Engineer: The target is subunit 6 of Mediator, the complex that helps regulate transcription by RNA polymerase II. Its site is a largely hydrophobic surface of strands and loops, and the binder is a 69-residue helical minibinder.

Target sequence: MAAVDIRDNLLGISWVDSSWIPILNSGSVLDYFSERSNPFYDRTCNNEVVKMQRLTLEHLNQMVGVEYILLHAQEPILFIIRKQQRQSPTQVIPLADYYIIAGVIYQAPDLGSVINSRVVSVLTFFKH

Starting binder: SFEEKYERIIELARRILEVINKNFKNDAERFAEYIEEVIEIIMEFYKNPSDDSFDKALEKLEKILEEVQ

The two are predicted to dock like this:
């Protein structure tokens, strides 16, 4: 049986908890993403270990396993969170990217399209 | 008020994003392009709110909604 792409299992769904919207920023968005009802959050991830042990996110690079990082922010509207498999302090395998737009979370159909957006940078240059 | 106008824009944007998420889940380039366009429209209003920028944002979003369906 061919392996099921985890990204395909969650494509086309969205999630929001509107009570968080007034307090979302670069410092709170990973906590928001960790909400129990968020279907995109793997509760066995190392972010949960760090939170339960009251460590800082810097400790993630010392652990092997699944982690979530804030990859990009355009406050107040857009955040991008990356799910990745960490192998070592310097080696990660990207698994999925998630857009958070005005608080609503969507899984990106592929990895890195917005992050690698020469299109956005080119459009900014040509607008001026 | 700004809050009422912003909520109206966000409500329409949510509808568009749900359609994008359904219709372009297998077309990552189009998905990203539409996401960027919606965000740009929202940010244009957010940075310079007025009755005029509100009307322009709604008009642009409604055109995108027609296009993605």
């Amino acid at each position: 049986m061919a392996a099921v792409d985890i990204r395909d299992n969650l494509l086309g769904i969205s999630w929001v908890d509107s009570s968080w919207i007034p307090i979302l920023n670069s410092g709170s968005v990973l906590d928001y993403f960790s909400e129990r009802s968020n279907p995109f959050y793997d509760r066995t991830c190392n972010n949960e270990v760090v939170k339960m042990q009251r460590l800082t996110l810097e400790h993630l690079n010392q652990m092997v396993g699944v982690e979530y990082i804030l990859l990009h922010a355009q406050e107040p509207i857009l955040f991008i969170i990356r799910k990745q498999q960490r192998q070592s302090p310097t080696q990660v395998i990207p698994l999925a990217d998630y857009y958070i737009i005005a608080g609503v979370i969507y899984q990106a159909p592929d990895l890195g399209s917005v992050i690698n957006s020469r299109v956005v940078s080119v459009l900014t240059f040509f607008k001026h | 008020s700004f809050e009422e106008k912003y909520e109206r824009i966000i409500e329409l944007a949510r509808r568009i994003l749900e359609v994008i998420n359904k219709n372009f889940k297998n077309d990552a380039e189009r998905f990203a392009e539409y996401i960027e366009e919606v965000i740009e429209i929202i940010m244009e209003f957010y940075k310079n709110p007025s009755d005029d920028s509100f009307d322009k944002a709604l008009e642009k979003l409604e055109k995108i909604l027609e296009e993605v369906q």

Analyst: Every structure and binding effect here is a computed estimate, and none is measured. Initially, the binder's first helix lies against target I101, A102 and Y106, while its second runs from target P109 across Y99 to I77 and P76.

Engineer: What's the binding outcome of L17V+F31W+E62K?

Analyst: A predicted improvement, so this variant becomes the parent sequence. V17 keeps target Y106 and trades I101 for Y99. W31 retains target Y99 and P109 and also reaches S113 and V114, while position 62 stays off the interface. The larger ring plausibly buries more surface, though no change is isolated.

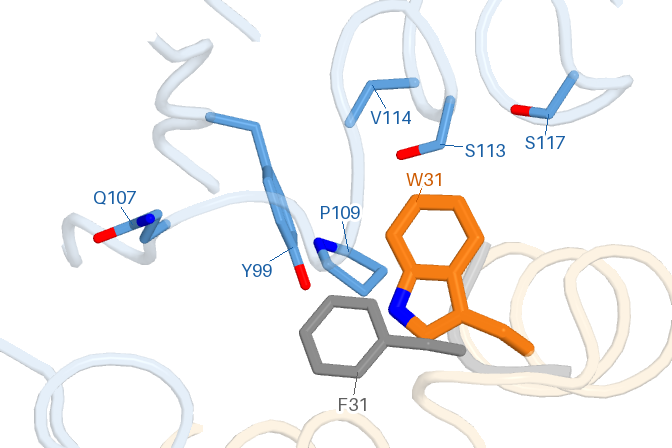
F31W is shown with the old side chain gray, the new one orange, and target residues including Y99, P109 and V114 blue. Each close-up shows one of several predicted models, with close polar atoms joined by dashes; the discussion ignores those that don't recur across predictions.

Engineer: Estimate whether V17D+E18Y+W31Y improves, impairs or maintains binding.

Analyst: It likely impairs binding severely, and no reliable bound arrangement emerges. Aspartate puts a charge where valine meets target Y99 and Y106, which may be costly. The variant also replaces E18, which hydrogen-bonds to target S14, and shrinks the ring at 31.

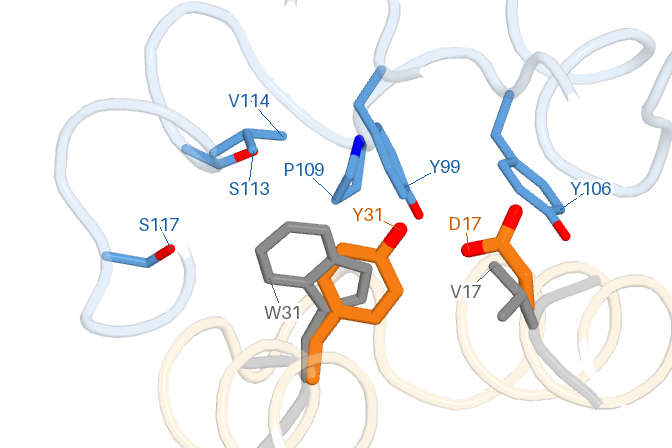
W31Y and V17D are overlaid on the parent's pose near target Y99, Y106 and P109.

Engineer: How would you characterise the impact of K25H+A28G on the bound state?

Analyst: It is predicted to be essentially unaltered, so the parent sequence stays. In the binder's loop, histidine rests against target L11 as lysine does, and position 28 has no lasting contact either way.

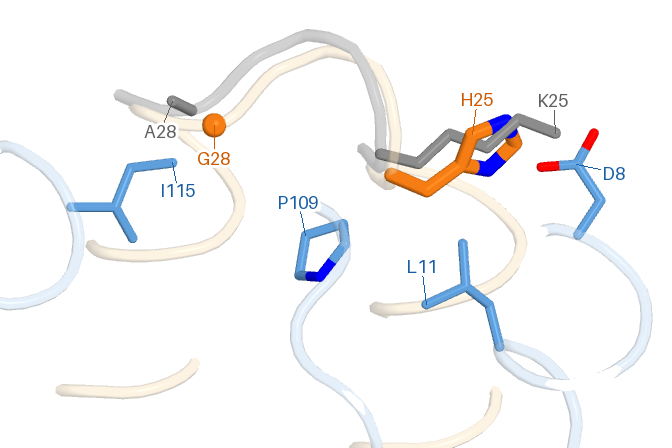
K25H and A28G appear with target D8, L11, P109 and I115.

Engineer: Would R14K+K22E+E40P be worth keeping for binding?

Analyst: No, predicted binding declines sharply. K14 still touches target V104 but loses arginine's hydrogen bonds to target S14. Positions 22 and 40 lose their contacts, and the binder shifts. Proline may also distort the second helix, since it cannot donate a backbone hydrogen bond.

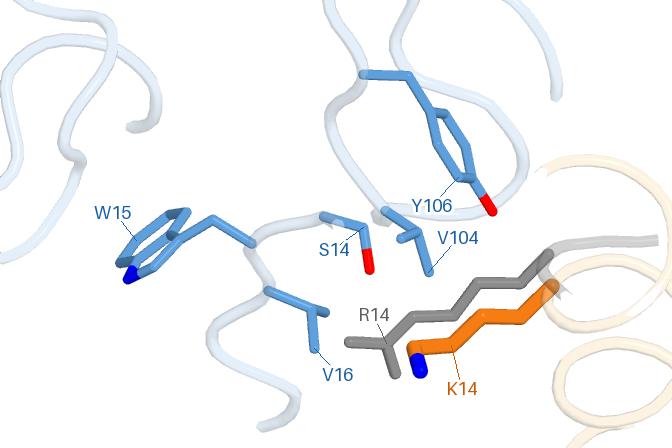
R14K is shown near target S14, V104 and Y106.

Engineer: Predict the direction in which A32H+I42M shifts affinity.

Analyst: Upward; affinity is expected to rise, and this becomes the parent sequence. Where alanine only grazes the target, H32 lies against target Y99 and L111 and hydrogen-bonds to Y99 and the P109 backbone. M42 settles on target I77, and the binder shifts, bringing I39 onto target L78. Fuller packing along the second helix may explain the gain.

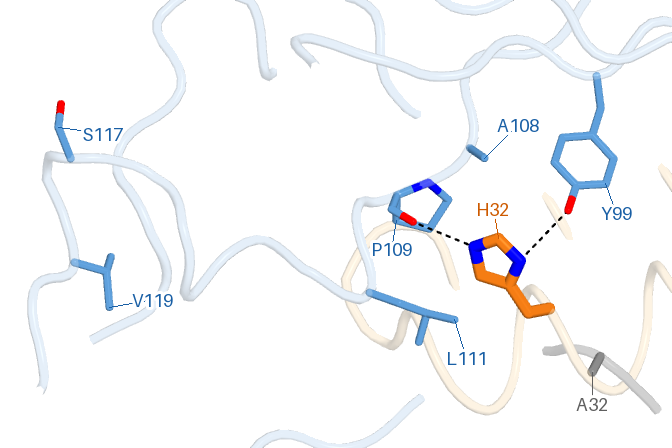
A32H is shown among target Y99, P109 and L111.

Engineer: What does W31K+Y46L do to binding?

Analyst: A large reduction is predicted, with no dependable pose. In the parent, W31 covers target Y99, A108 and P109, and Y46 meets target P76. A flexible, charged lysine is probably a poor substitute for the broad ring, although both aromatics go together.

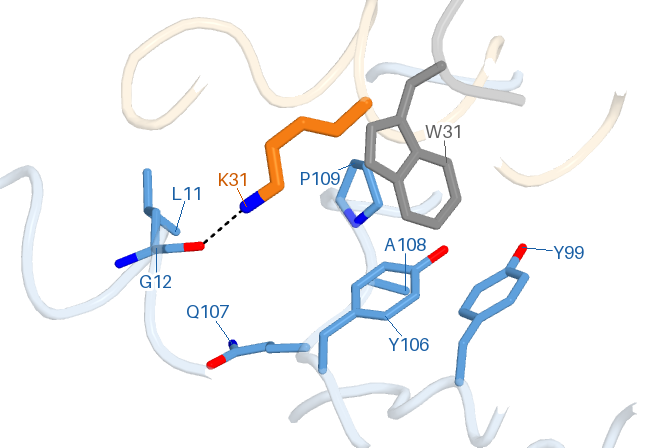
W31K appears with target Y99, A108 and P109.

Engineer: Does H32I+M42V improve, impair or maintain binding?

Analyst: It likely maintains it, and the parent sequence stays. I32 still contacts target Y99 and L111, and V42 keeps target I77. Histidine's hydrogen bonds disappear, suggesting that filling this space matters more than bonding within it.

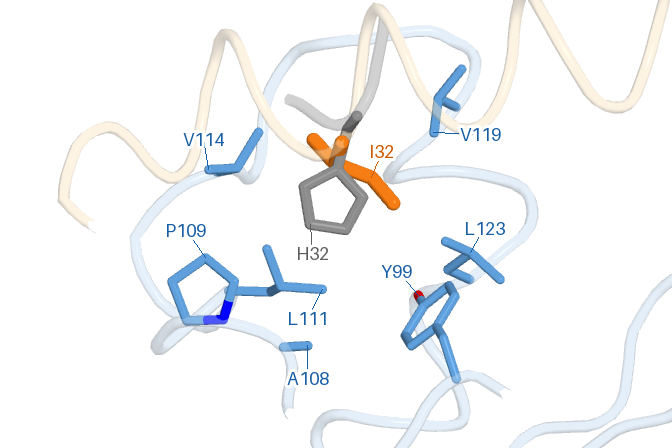
H32I is shown near target Y99, P109 and L111.

Engineer: How does E18V+F24Y affect the bound state?

Analyst: Its modelled stability is about the same. Valine gives up hydrogen bonds to target S14 and Y106, so these seem dispensable. Either ring at loop position 24 merely brushes target P109.

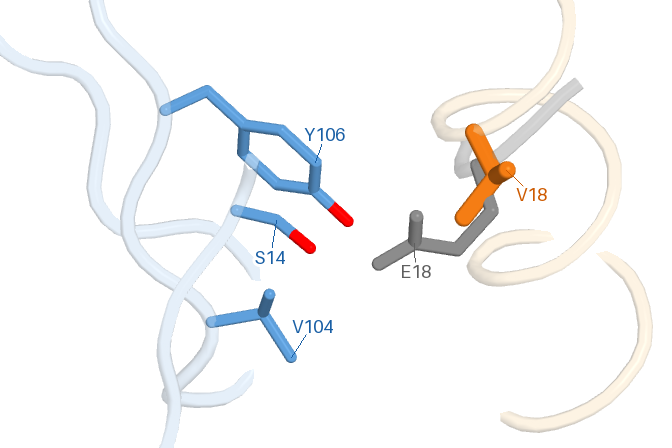
E18V appears with target S14, V104 and Y106.

Engineer: If I35M+E36A were adopted, would it be worth keeping?

Analyst: No, computed binding declines. M35 adds target Y106 to its contacts with Y99 and I101, and A36 meets target R118. However, the binder shifts, separating V17 from target I101 and R14 from the target A102 backbone. The longer methionine may disturb the central fit despite the new contacts.

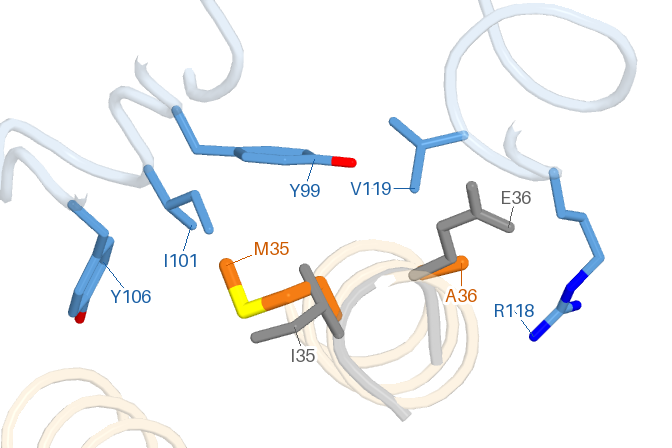
I35M and E36A are shown near target Y99, I101, Y106 and R118, with the parent overlaid on the new pose.

Engineer: Which way does R14F+H32W move affinity?

Analyst: Downward; predicted affinity drops steeply, and the binder has no trustworthy placement. Phenylalanine's side chain cannot replace arginine's hydrogen bond to the target A102 backbone, and tryptophan may be too bulky beside target Y99 and L111, where histidine and isoleucine fit.

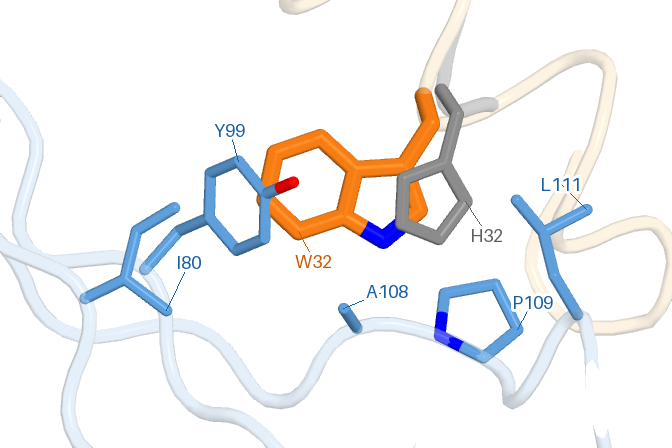
H32W is overlaid on the parent's pose near target Y99, P109 and L111.

Engineer: What's the binding outcome of N21I+A28L?

Analyst: A predicted reduction. Isoleucine at 21 contacts target L11, Y106 and P109 but loses asparagine's hydrogen bond to the target I13 backbone. Position 28 leaves target P109 and L111 for D110. The lost bond or the added bulk could be responsible.

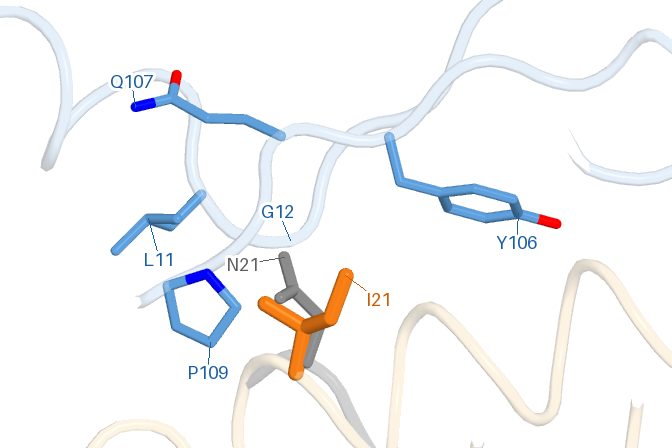
N21I is shown near target L11, Y106 and P109, with the parent overlaid on the new pose.

Engineer: Estimate the effect of R14W+N21L+K25R on binding.

Analyst: It is expected to impair it. W14 reaches target I21 and hydrogen-bonds to the target I101 backbone, but L21 loses the bond to target I13, and R25 leaves target L11 and G12. Looser contact with that target loop may outweigh what tryptophan adds.

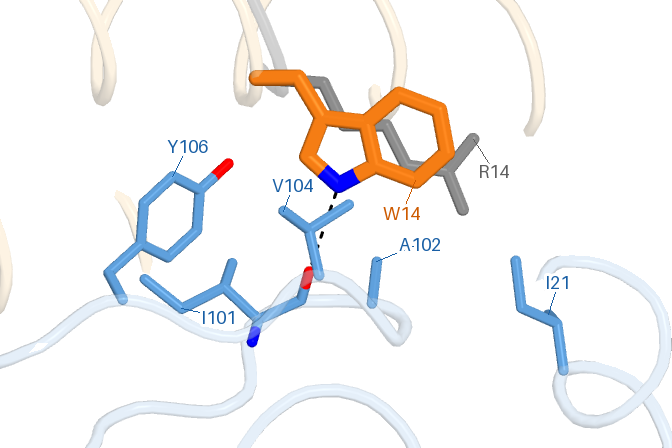
R14W appears with target I21, I101, A102 and V104.

Engineer: How would you characterise the bound state with E18S+K25P?

Analyst: It is predicted to be strongly destabilised. Both positions lose their target contacts, and N21 loses its bond to target I13. Since valine is tolerated at 18, proline reshaping the binder's loop is the likelier cause, though serine could also weaken the helix.

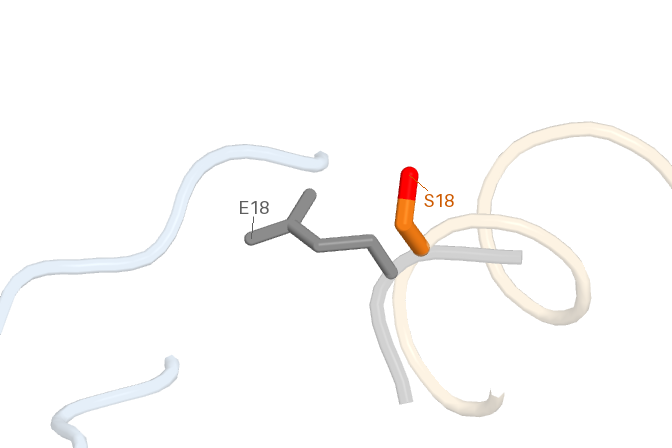
E18S is shown with the parent overlaid on the new pose and no target residue near enough to draw.

Engineer: Would E29R+M42H be worth adopting?

Analyst: Not especially; predicted binding barely changes. Position 29 loses only a glancing contact with target L111, while H42 keeps target I77 and adds P76. Position 42 appears to accept varied side chains.

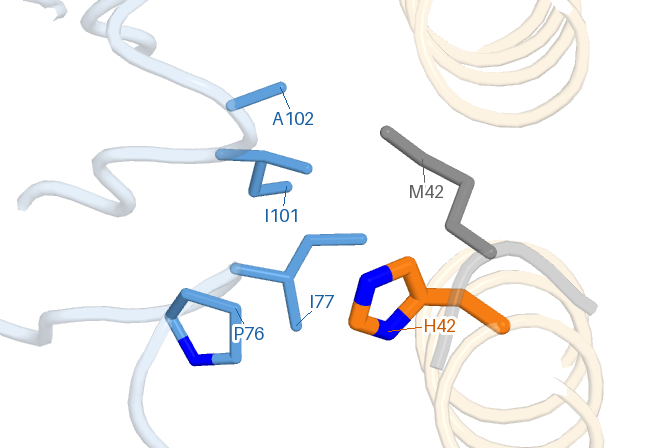
M42H is shown beside target P76 and I77.

Engineer: In which direction does E18R+F24Y+I39E shift affinity?

Analyst: Downward, by prediction. I39 sits on target L78, Y99 and I101, whereas glutamate loses the latter two and forms a salt bridge with target R118. Binder position 18 loses its hydrogen bonds, but that loss and F24Y are tolerated in E18V+F24Y. This points toward the charge at 39, without clearing the new arginine.

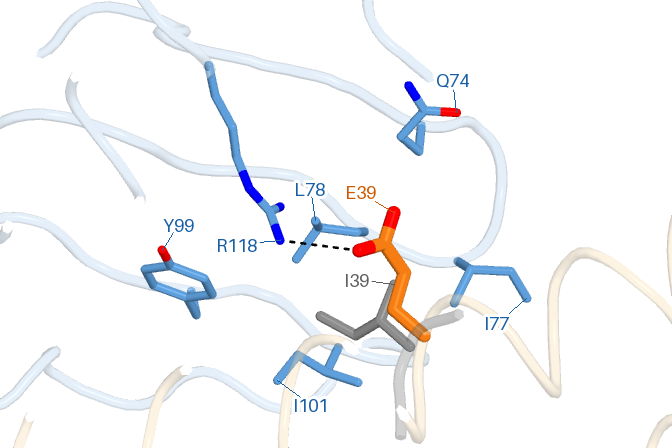
I39E appears with target L78, Y99, I101 and R118.

Engineer: What's the outcome for N21F+K25M+Y46I?

Analyst: A reduction in modelled binding. F21 keeps target Y106 but loses G12 and the I13 backbone bond. M25 still touches target L11, and I46 still touches target P76. Every replacement of N21 accompanies a decline, suggesting that its hydrogen bond matters, although it never changes alone.

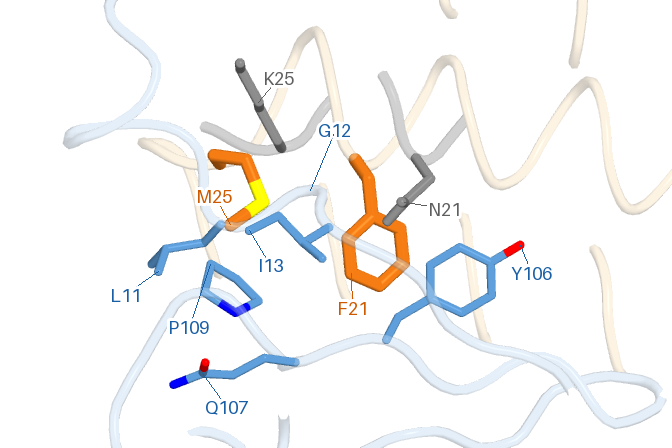
N21F and K25M are shown near target L11, G12, I13 and Y106.

Engineer: Does E29R+E36D+Y46H improve, impair or maintain binding?

Analyst: It is expected to maintain it, so the parent sequence stays. Positions 29 and 36 hardly engage the target before or after, and histidine's ring lies on target P76 as tyrosine's does.

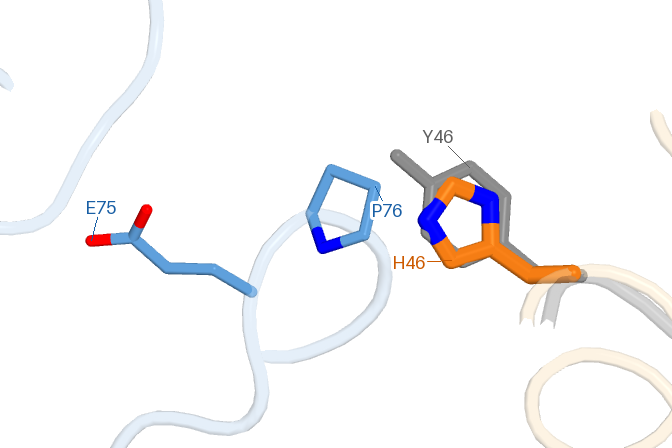
Y46H appears beside target E75 and P76.

Engineer: Which design is best overall?

Analyst: The one carrying L17V+F31W+E62K and A32H+I42M. It is predicted to bind far better than the start, with a confidently modelled interface.

Final binder: SFEEKYERIIELARRIVEVINKNFKNDAERWHEYIEEVIEIMMEFYKNPSDDSFDKALEKLKKILEEVQ

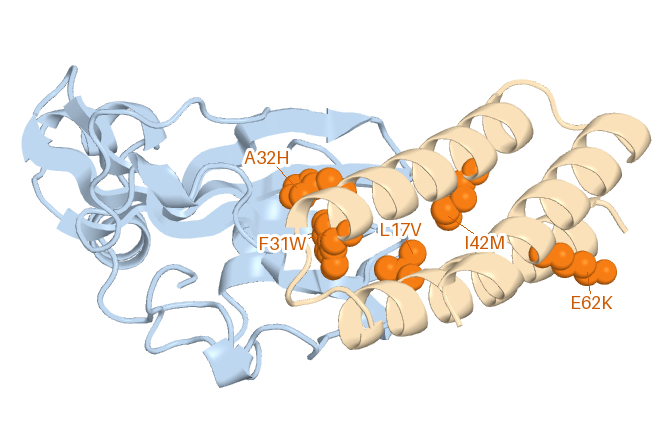
The whole final complex shows the target pale blue, the binder pale orange, and side chains that differ from the start as orange spheres.

Engineer: What does this target want from a binder?

Analyst: The predictions favour a hydrophobic centre, with aliphatic V17, I35 and I39 covering target L78, Y99, I101 and Y106. Beside it, they favour a broad aromatic at 31 against target P109, and a medium-sized residue at 32, such as histidine or isoleucine, against target Y99 and L111. At the edge, they favour R14 and N21 hydrogen-bonding to the target backbone, a small residue at 28, and a side chain at 25 that reaches target L11. Positions 42 and 46 cover target I77 and P76 with more latitude.

Because the changes come in groups, individual warnings are inferences. The predictions argue against charge at 17, 31 or 39, a very bulky residue at 32, hydrophobic replacements for N21, and proline at 25 or 40.